# Substitutions in a minibinder against a RelE/ParE family toxin

The starting design was a 63-residue minibinder that laid two helices and their connecting loop against a type II toxin-antitoxin system RelE/ParE family toxin from Gammaproteobacteria. All structures and effects on binding were computed predictions rather than measurements.

Target: MRLLVLEDSKWVVTAVQELKPSGDFSCPWLDSIASLGPNYEKSLDGLVVMLEKFSEHGQKMLNKDICHEVDENEKIFEFIKGDLRLLWFYGKGNKLIICSHCFVKKGQKTPKNEKDIAIRVKARYMENIKKSVDVPLYYEEDEED

Starting design: QKLSREEALAAFYRYRRTALRNAMAASGYDDEYDDDVDDEFIDEFRARFGERFSAYFAFVRAQ

Folding the sequences together gives this model.
């Protein structure tokens, strides 16, 4: 398990990555956004701006229009932009958040299967923390212009 | 050198995110999050760059 760094200003915003049997790293965040149809691309750009602003401003930017707690016991949160939801949780230490994945919300409540995915990601992260297994930050190299 | 699907997605996300950040800085956009303001900025950004990113997503998804 490693954390792909998305933003790293005052807060470090990451997406979980896990090693597959193929030797590649999975990224549910990137996989879920790649599955979105064209009609959701504006909302996706809004989520990307929101992650940038959370990294710059932290919790003070949060309000009921853009963020809900979707599981009080497991402390799973969602960022909200249009019909898109991004599930995330706080990481160990100071000023770290970990994104699980994105989905299109079609009903009034966050579906149990979507919450369970994020809860399992968090459980695997917390198991590594308890066992003192390193969960490194991963920085993708910048591309040349 | 050939990128995996996962590497291509990460590189594209970083490219799109960097383009958005640079556009925010160039426009002087520095307020706390506001849905109305962000939507107007996103509309302008997408009018200039959105077709390019949509085409790249379509290419990566086909791999």
């Amino acid at each position: 398990m490693r954390l792909l760094v998305l933003e790293d200003s005052k807060w470090v915003v990451t997406a979980v990555q896990e090693l597959k049997p193929s030797g590649d790293f999975s990224c549910p965040w990137l996989d879920s956004i790649a599955s979105l149809g064209p009609n959701y691309e504006k909302s996706l750009d809004g989520l990307v701006v929101m992650l940038e602003k959370f990294s710059e401003h932290g919790q003070k930017m949060l309000n009921k229009d853009i963020c809900h707690e979707v599981d009080e016991n497991e402390k799973i949160f969602e960022f909200i932009k249009g019909d898109l939801r991004l599930l995330w949780f706080y990481g160990k230490g100071n000023k770290l958040i970990i994104c699980s994945h994105c989905f299109v919300k079609k009903g009034q409540k966050t579906p149990k299967n979507e919450k369970d995915i994020a809860i399992r990601v968090k459980a695997r992260y917390m198991e590594n923390i308890k066992k003192s297994v390193d969960v490194p930050l991963y920085y993708e190299e910048d591309e040349e212009d | 050198q050939k990128l995996s699907r996962e590497e291509a997605l990460a590189a594209f996300y970083r490219y799109r995110r960097t383009a958005l950040r640079n556009a925010m800085a160039a426009s002087g956009y520095d307020d706390e999050y506001d849905d109305d303001v962000d939507d107007e900025f996103i509309d302008e950004f997408r009018a200039r760059f959105g077709e390019r990113f949509s085409a790249y997503f379509a290419f990566v998804r086909a791999q």

The binder's first helix covered a hydrophobic patch around target Leu30, Ile33 and Val48. Its loop lay over target Lys53, and its second helix met target Glu41, Lys42 and Asp45. Each variant was compared with its parent, the best design up to that point.

## Variant 1

Binder arginine 17, which hydrogen-bonded to the target's Leu6 backbone, paired with Glu7 and touched Val48, was changed to histidine. The variant scored far below the parent and had no reliable pose. Histidine probably lacked the reach and charge these contacts required.

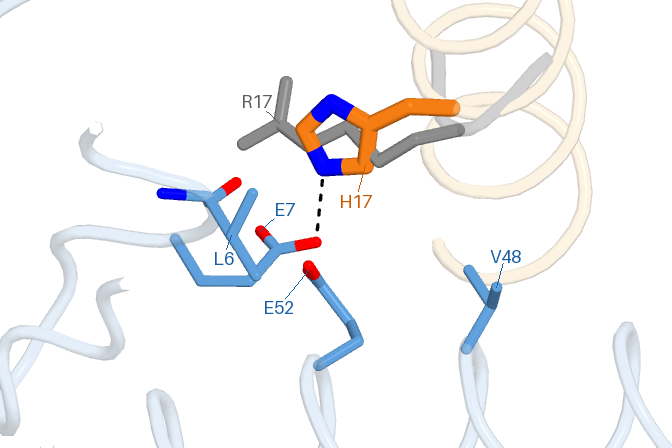
Arginine 17 to histidine (old side chain gray, new orange), with target Leu6, Glu7, Val48 and Glu52 in blue. In every panel, a dashed line is a polar contact in that particular model; only those that persist from model to model count as bonds in the text.

## Variant 2

Changing arginine 14 to asparagine replaced a salt-bridge partner of target Asp142. The result was about level with the parent, which was retained. Asn14 rested against target Glu140, suggesting that the bridge was dispensable.

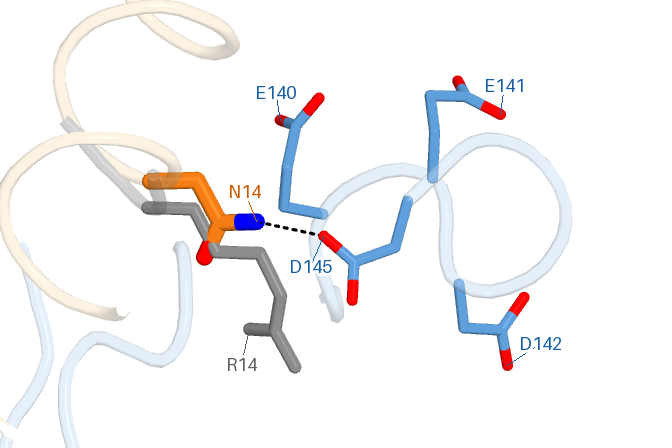
Arginine 14 to asparagine, near target Glu140 and Asp142.

## Variant 3

In the binder's loop, aspartate 31, whose backbone hydrogen-bonded to target Lys53, was changed to glycine. This variant scored above the parent and replaced it. The bond persisted, and binder Ile42 gained contact with target Val49. Glycine may have let the loop settle more comfortably.

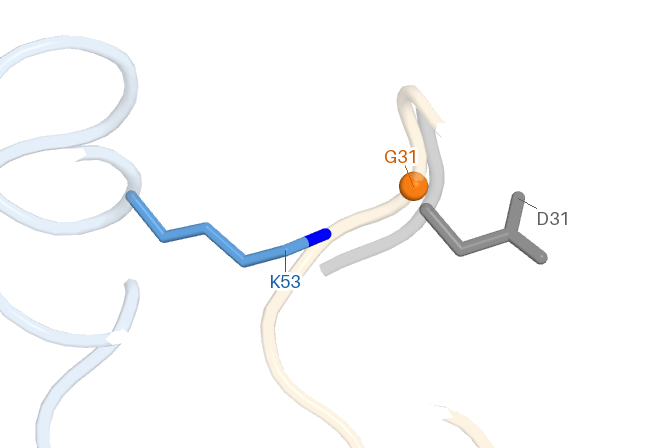
Aspartate 31 to glycine, beside target Lys53.

## Variant 4

Arginine 46, which bridged target Glu41 and Asp45 and lay against Lys42, was changed to asparagine. The design fell far below the parent and could not be placed with confidence. A short, neutral amide presumably could not engage both carboxylates.

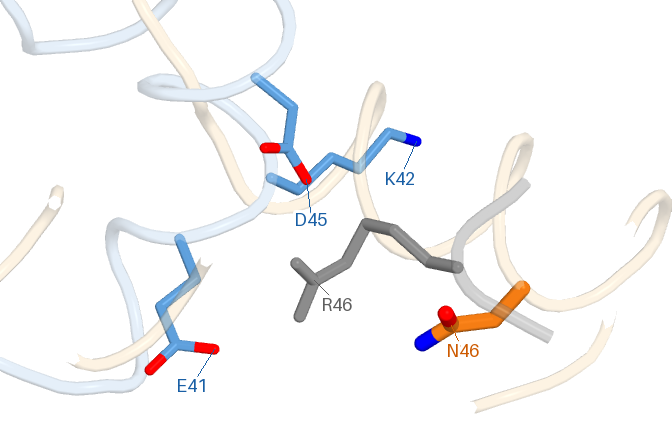
Arginine 46 to asparagine, overlaid on the parent's pose with target Glu41, Lys42 and Asp45.

## Variant 5

Aspartate 38 to serine was combined with isoleucine 42 to lysine. Asp38 had grazed target Val49 and Lys53, while Ile42 packed against target Lys42, Asp45 and Val49. The pair scored far below the parent, with no dependable pose. A new positive charge beside target Lys42 may have been unfavorable, although neither substitution was tested alone.

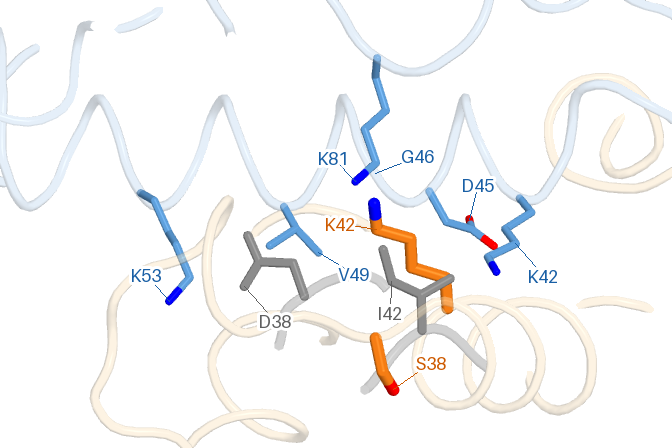
Aspartate 38 to serine and isoleucine 42 to lysine, overlaid on the parent's pose near target Lys42, Asp45 and Val49.

## Variant 6

Arginine 5, salt-bridged to target Asp31, was changed to phenylalanine. This scored below the parent. Phe5 only brushed target Ala34, so a positive charge near an acidic residue had apparently been traded for little packing.

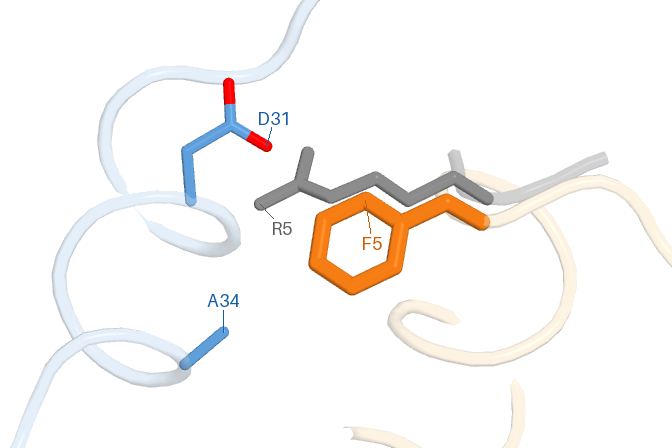
Arginine 5 to phenylalanine, near target Asp31 and Ala34.

## Variant 7

Alanine 10 to arginine accompanied arginine 16 to proline. Ala10 had lightly touched target Leu30 and Glu140, and Arg16 had paired with target Asp45. The variant ranked far below the parent, and its placement was uncertain. Proline probably disrupted the first helix, though the bulk of Arg10 may have contributed.

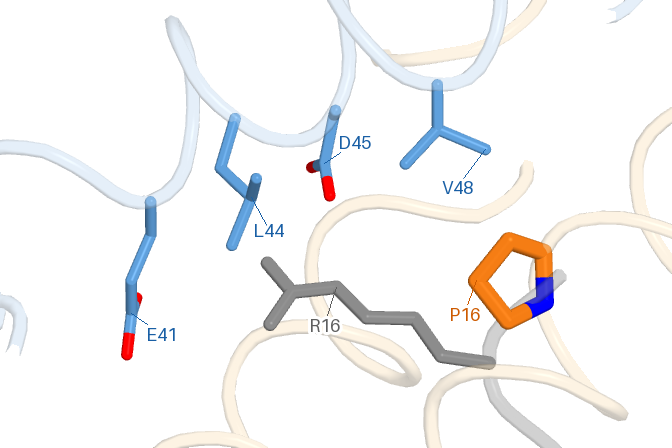
Arginine 16 to proline, near target Glu41, Leu44 and Asp45.

## Variant 8

Leucine 9 to phenylalanine was paired with arginine 21 to lysine. Leu9 had rested on target Leu30 and Ala34, and Arg21 on target Glu52. Together they scored below the parent. Lys21 kept its contact, Phe9 met target Leu30 and Ile33, and binder Tyr13 lost target Val48. The larger ring may have disturbed neighboring packing, but its effect was not isolated.

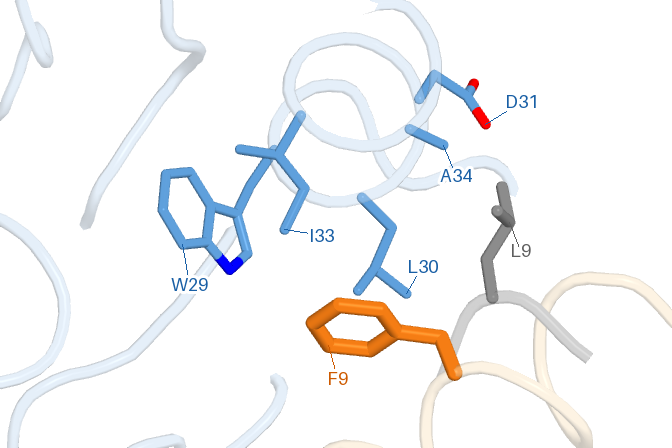
Leucine 9 to phenylalanine, near target Leu30, Ile33 and Ala34.

## Variant 9

Glutamate 32, which touched target His57 and formed a salt bridge with Lys60, was changed to proline. The design came out below the parent. Pro32 retained only the histidine contact, implicating the lost charge pair or a stiffer loop.

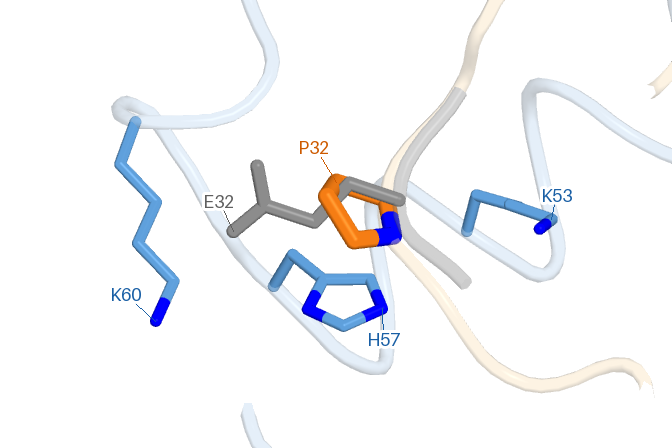
Glutamate 32 to proline, near target Lys53, His57 and Lys60.

## Variant 10

Changing glutamate 32 to lysine reversed the charge facing target His57 and Lys60. This too scored below the parent. The Lys32 backbone hydrogen-bonded to target Lys53, but the bridge to Lys60 was again absent, suggesting a preference for an acidic side chain.

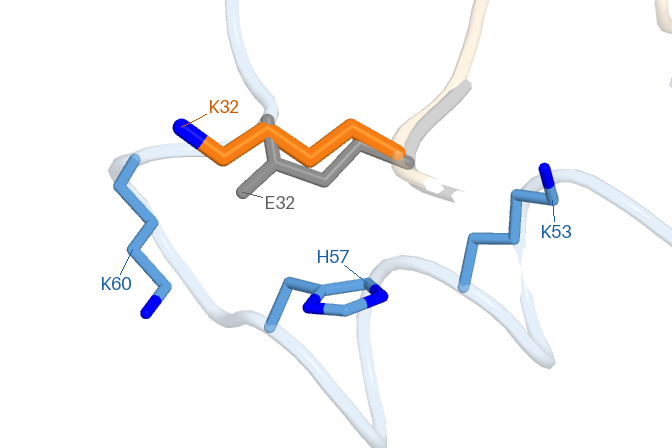
Glutamate 32 to lysine, near target Lys53, His57 and Lys60.

## Variant 11

Leucine 9 to proline and alanine 10 to leucine altered two neighbors of target Leu30, which also touched target Ala34 and, faintly, Glu140, respectively. The variant scored far below the parent. Both new residues contacted Leu30, but binder Arg5 lost its salt bridge and Tyr13 lost target Val48. Helix distortion by proline was a plausible cause, as was crowding by Leu10.

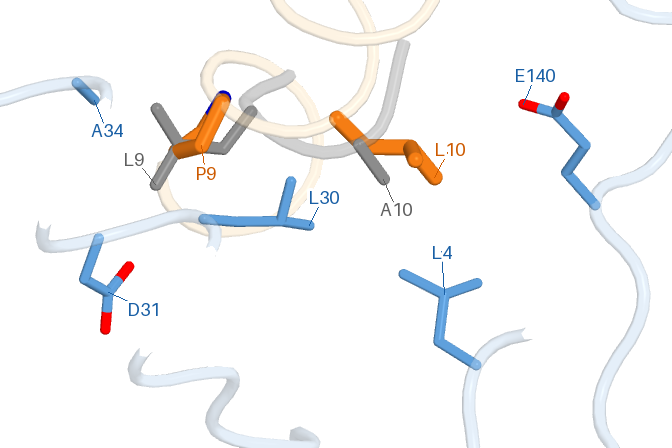
Leucine 9 to proline and alanine 10 to leucine, near target Leu30 and Ala34.

## Variant 12

Tyrosine 13, nestled among target Leu6, Trp29, Leu30, Ile33 and Val48, was changed to leucine. The result was far below the parent, and no convincing pose emerged. Leucine was probably too small to span this hydrophobic patch.

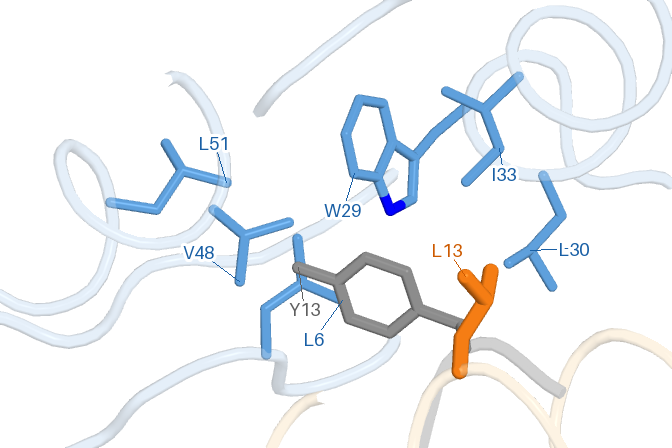
Tyrosine 13 to leucine, among target Leu6, Trp29, Ile33 and Val48.

## Variant 13

Glutamate 6 to glutamine was combined with phenylalanine 57 to histidine. Glu6 had paired with target Lys20 but lay against the like-charged Asp24, while Phe57 touched target Ile33, Ala34 and Glu41. The variant scored above the parent, and both substitutions were carried forward.

Gln6 made a backbone hydrogen bond to target Asp24 and contacted Phe25 and Cys27. Binder His57 hydrogen-bonded to the backbone of target Ile33 and Ala34. Reduced repulsion, the new bonds or both could explain the gain.

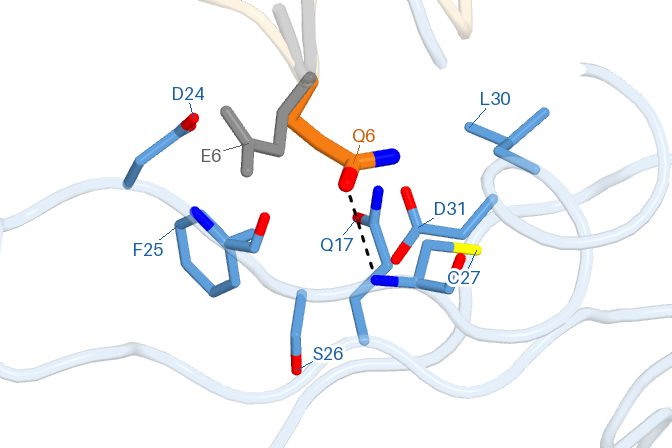
Glutamate 6 to glutamine, near target Asp24, Phe25 and Cys27.

## Variant 14

Leucine 20 to arginine came with aspartate 43 to glutamine. Leu20 had lain against target Asp45 and Val48, and Asp43 had paired with target Lys42. Scoring far below the parent, the design lacked a reliable pose. Charge at a hydrophobic contact or loss of the salt bridge could have been responsible.

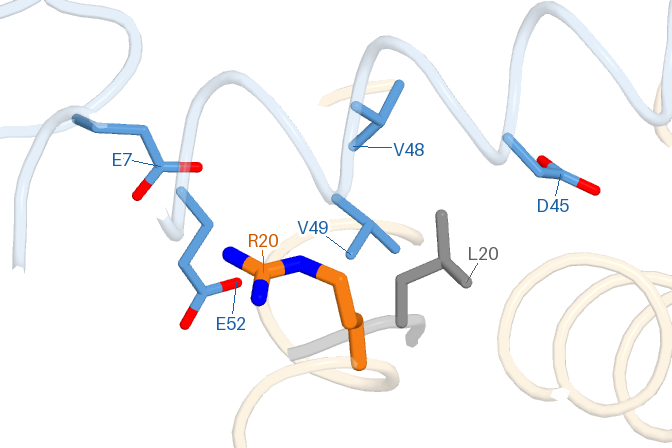
Leucine 20 to arginine, overlaid on the parent's pose near target Asp45, Val48 and Val49.

## Variant 15

Arginine 16 was changed to leucine. It had paired with target Asp45, hydrogen-bonded to the Glu41 backbone and touched Leu44. The variant scored far above the parent and succeeded it.

Leu16 kept only the Leu44 contact. Binder Phe12, Tyr13 and Arg17 gained contacts with target Ile33, Val48 and Leu6, respectively, while Gln6 left target Asp24 and Phe25. A compact, helix-favoring hydrophobic residue probably seated the middle of the helix better, outweighing the lost polar bonds.

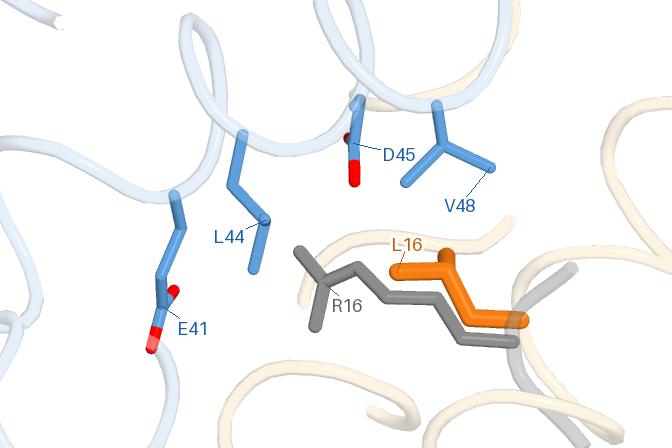
Arginine 16 to leucine, near target Glu41, Leu44 and Asp45.

## Variant 16

Alanine 10 to asparagine was paired with methionine 24 to arginine. Ala10 had skimmed target Leu30 and Glu140, and Met24 had covered target Val49 and Glu52. The pair ranked below the parent. Asn10 touched Leu30, while Arg24 bridged target Glu52 and Glu56 but left Val49 and approached the positive Lys53. Lost packing and repulsion may have outweighed the new bridges, although a cost from Asn10 could not be excluded.

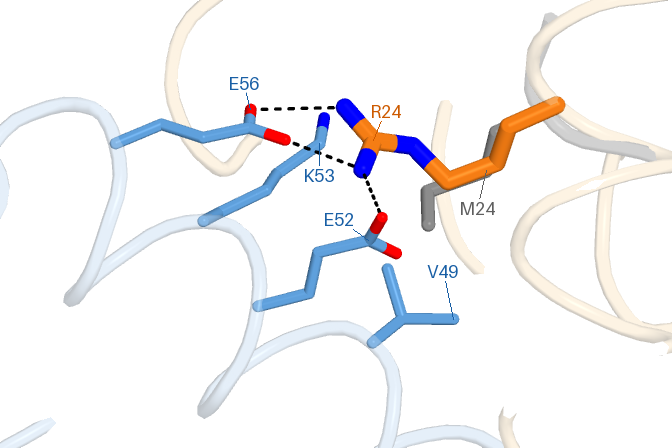
Methionine 24 to arginine, near target Val49, Glu52, Lys53 and Glu56.

## Variant 17

Tyrosine 13, still contacting target Leu6, Trp29, Leu30, Ile33 and Val48, was changed to isoleucine. This scored below the parent. Ile13 reached only Ile33, again suggesting that a smaller aliphatic side chain could not replace the ring.

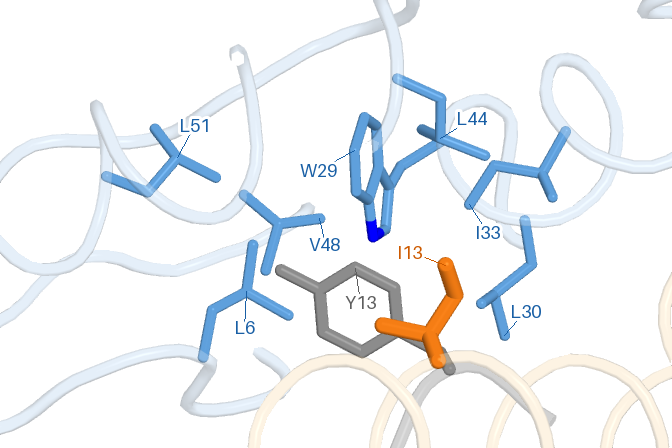
Tyrosine 13 to isoleucine, among target Leu6, Trp29, Ile33 and Val48.

## Variant 18

Glutamate 32 to alanine accompanied binder histidine 57 to tryptophan. Glu32 had engaged target His57 and Lys60, while the binder's histidine touched target Leu36 and hydrogen-bonded to Glu41 and the Ile33 backbone. The design fell below the parent. Ala32 stayed against target His57 without the Lys60 bridge, and Trp57 packed against target Ile33, Ala34, Glu41 and Leu44 without hydrogen bonds. Either polar loss might have mattered.

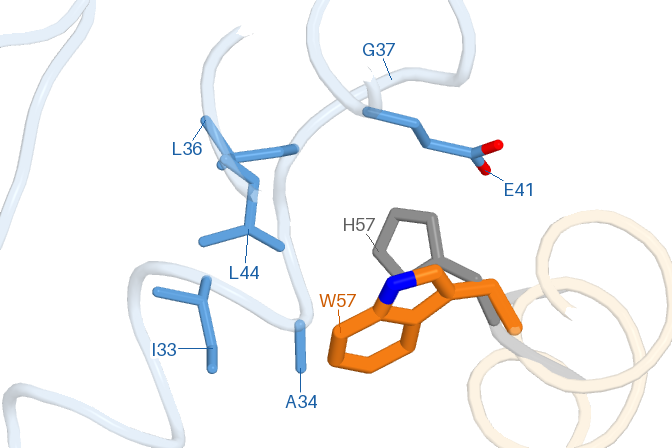
Binder histidine 57 to tryptophan, near target Ile33, Ala34, Glu41 and Leu44.

## Variant 19

Arginine 5, still paired with target Asp31, was changed to lysine. The variant scored about the same as the parent, which was kept. Like Phe5 earlier, Lys5 lost the bridge and merely grazed target Ala34, so positive charge or polarity may have mattered more than the bridge itself.

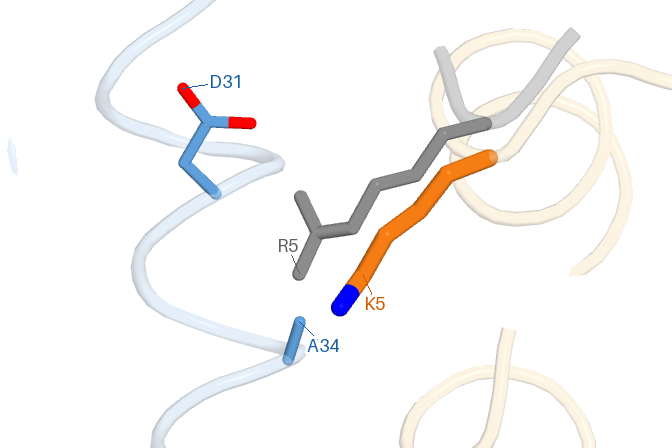
Arginine 5 to lysine, near target Asp31 and Ala34.

## Final design and predicted preferences

Variant 15 was the best overall and scored far above the start, with a confidently predicted interface. It carried glutamate 6 to glutamine, arginine 16 to leucine, aspartate 31 to glycine and phenylalanine 57 to histidine.

Final design: QKLSRQEALAAFYRYLRTALRNAMAASGYDGEYDDDVDDEFIDEFRARFGERFSAYHAFVRAQ

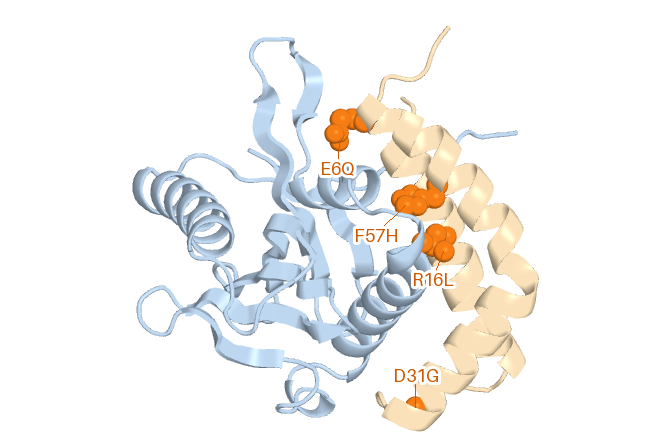
The final complex, with the target pale blue, the binder pale orange and substituted side chains as orange spheres.

The predictions favored a hydrophobic face on the first helix, with aromatic Tyr13 spanning the patch around target Trp29 and Leu16 resting on target Leu44. Paired substitutions also suggested keeping Leu9, Leu20, Met24 and, on the second helix, Ile42.

Around this core, they favored long, positive side chains at binder positions 17 and 46, the former reaching target Glu7 and the latter target Glu41 and Asp45. The loop did best with glycine at 31 and an acid at 32 facing target Lys60. Neutral Gln6 and hydrogen-bonding binder His57 were favored as a pair, while position 5 accepted either arginine or lysine and position 14 tolerated asparagine.

The predictions argued against shrinking Tyr13, Arg17 or Arg46 and against removing the charge of Glu32. Less directly, they disfavored proline in the first helix and positive charges at packing positions 20, 24 and 42.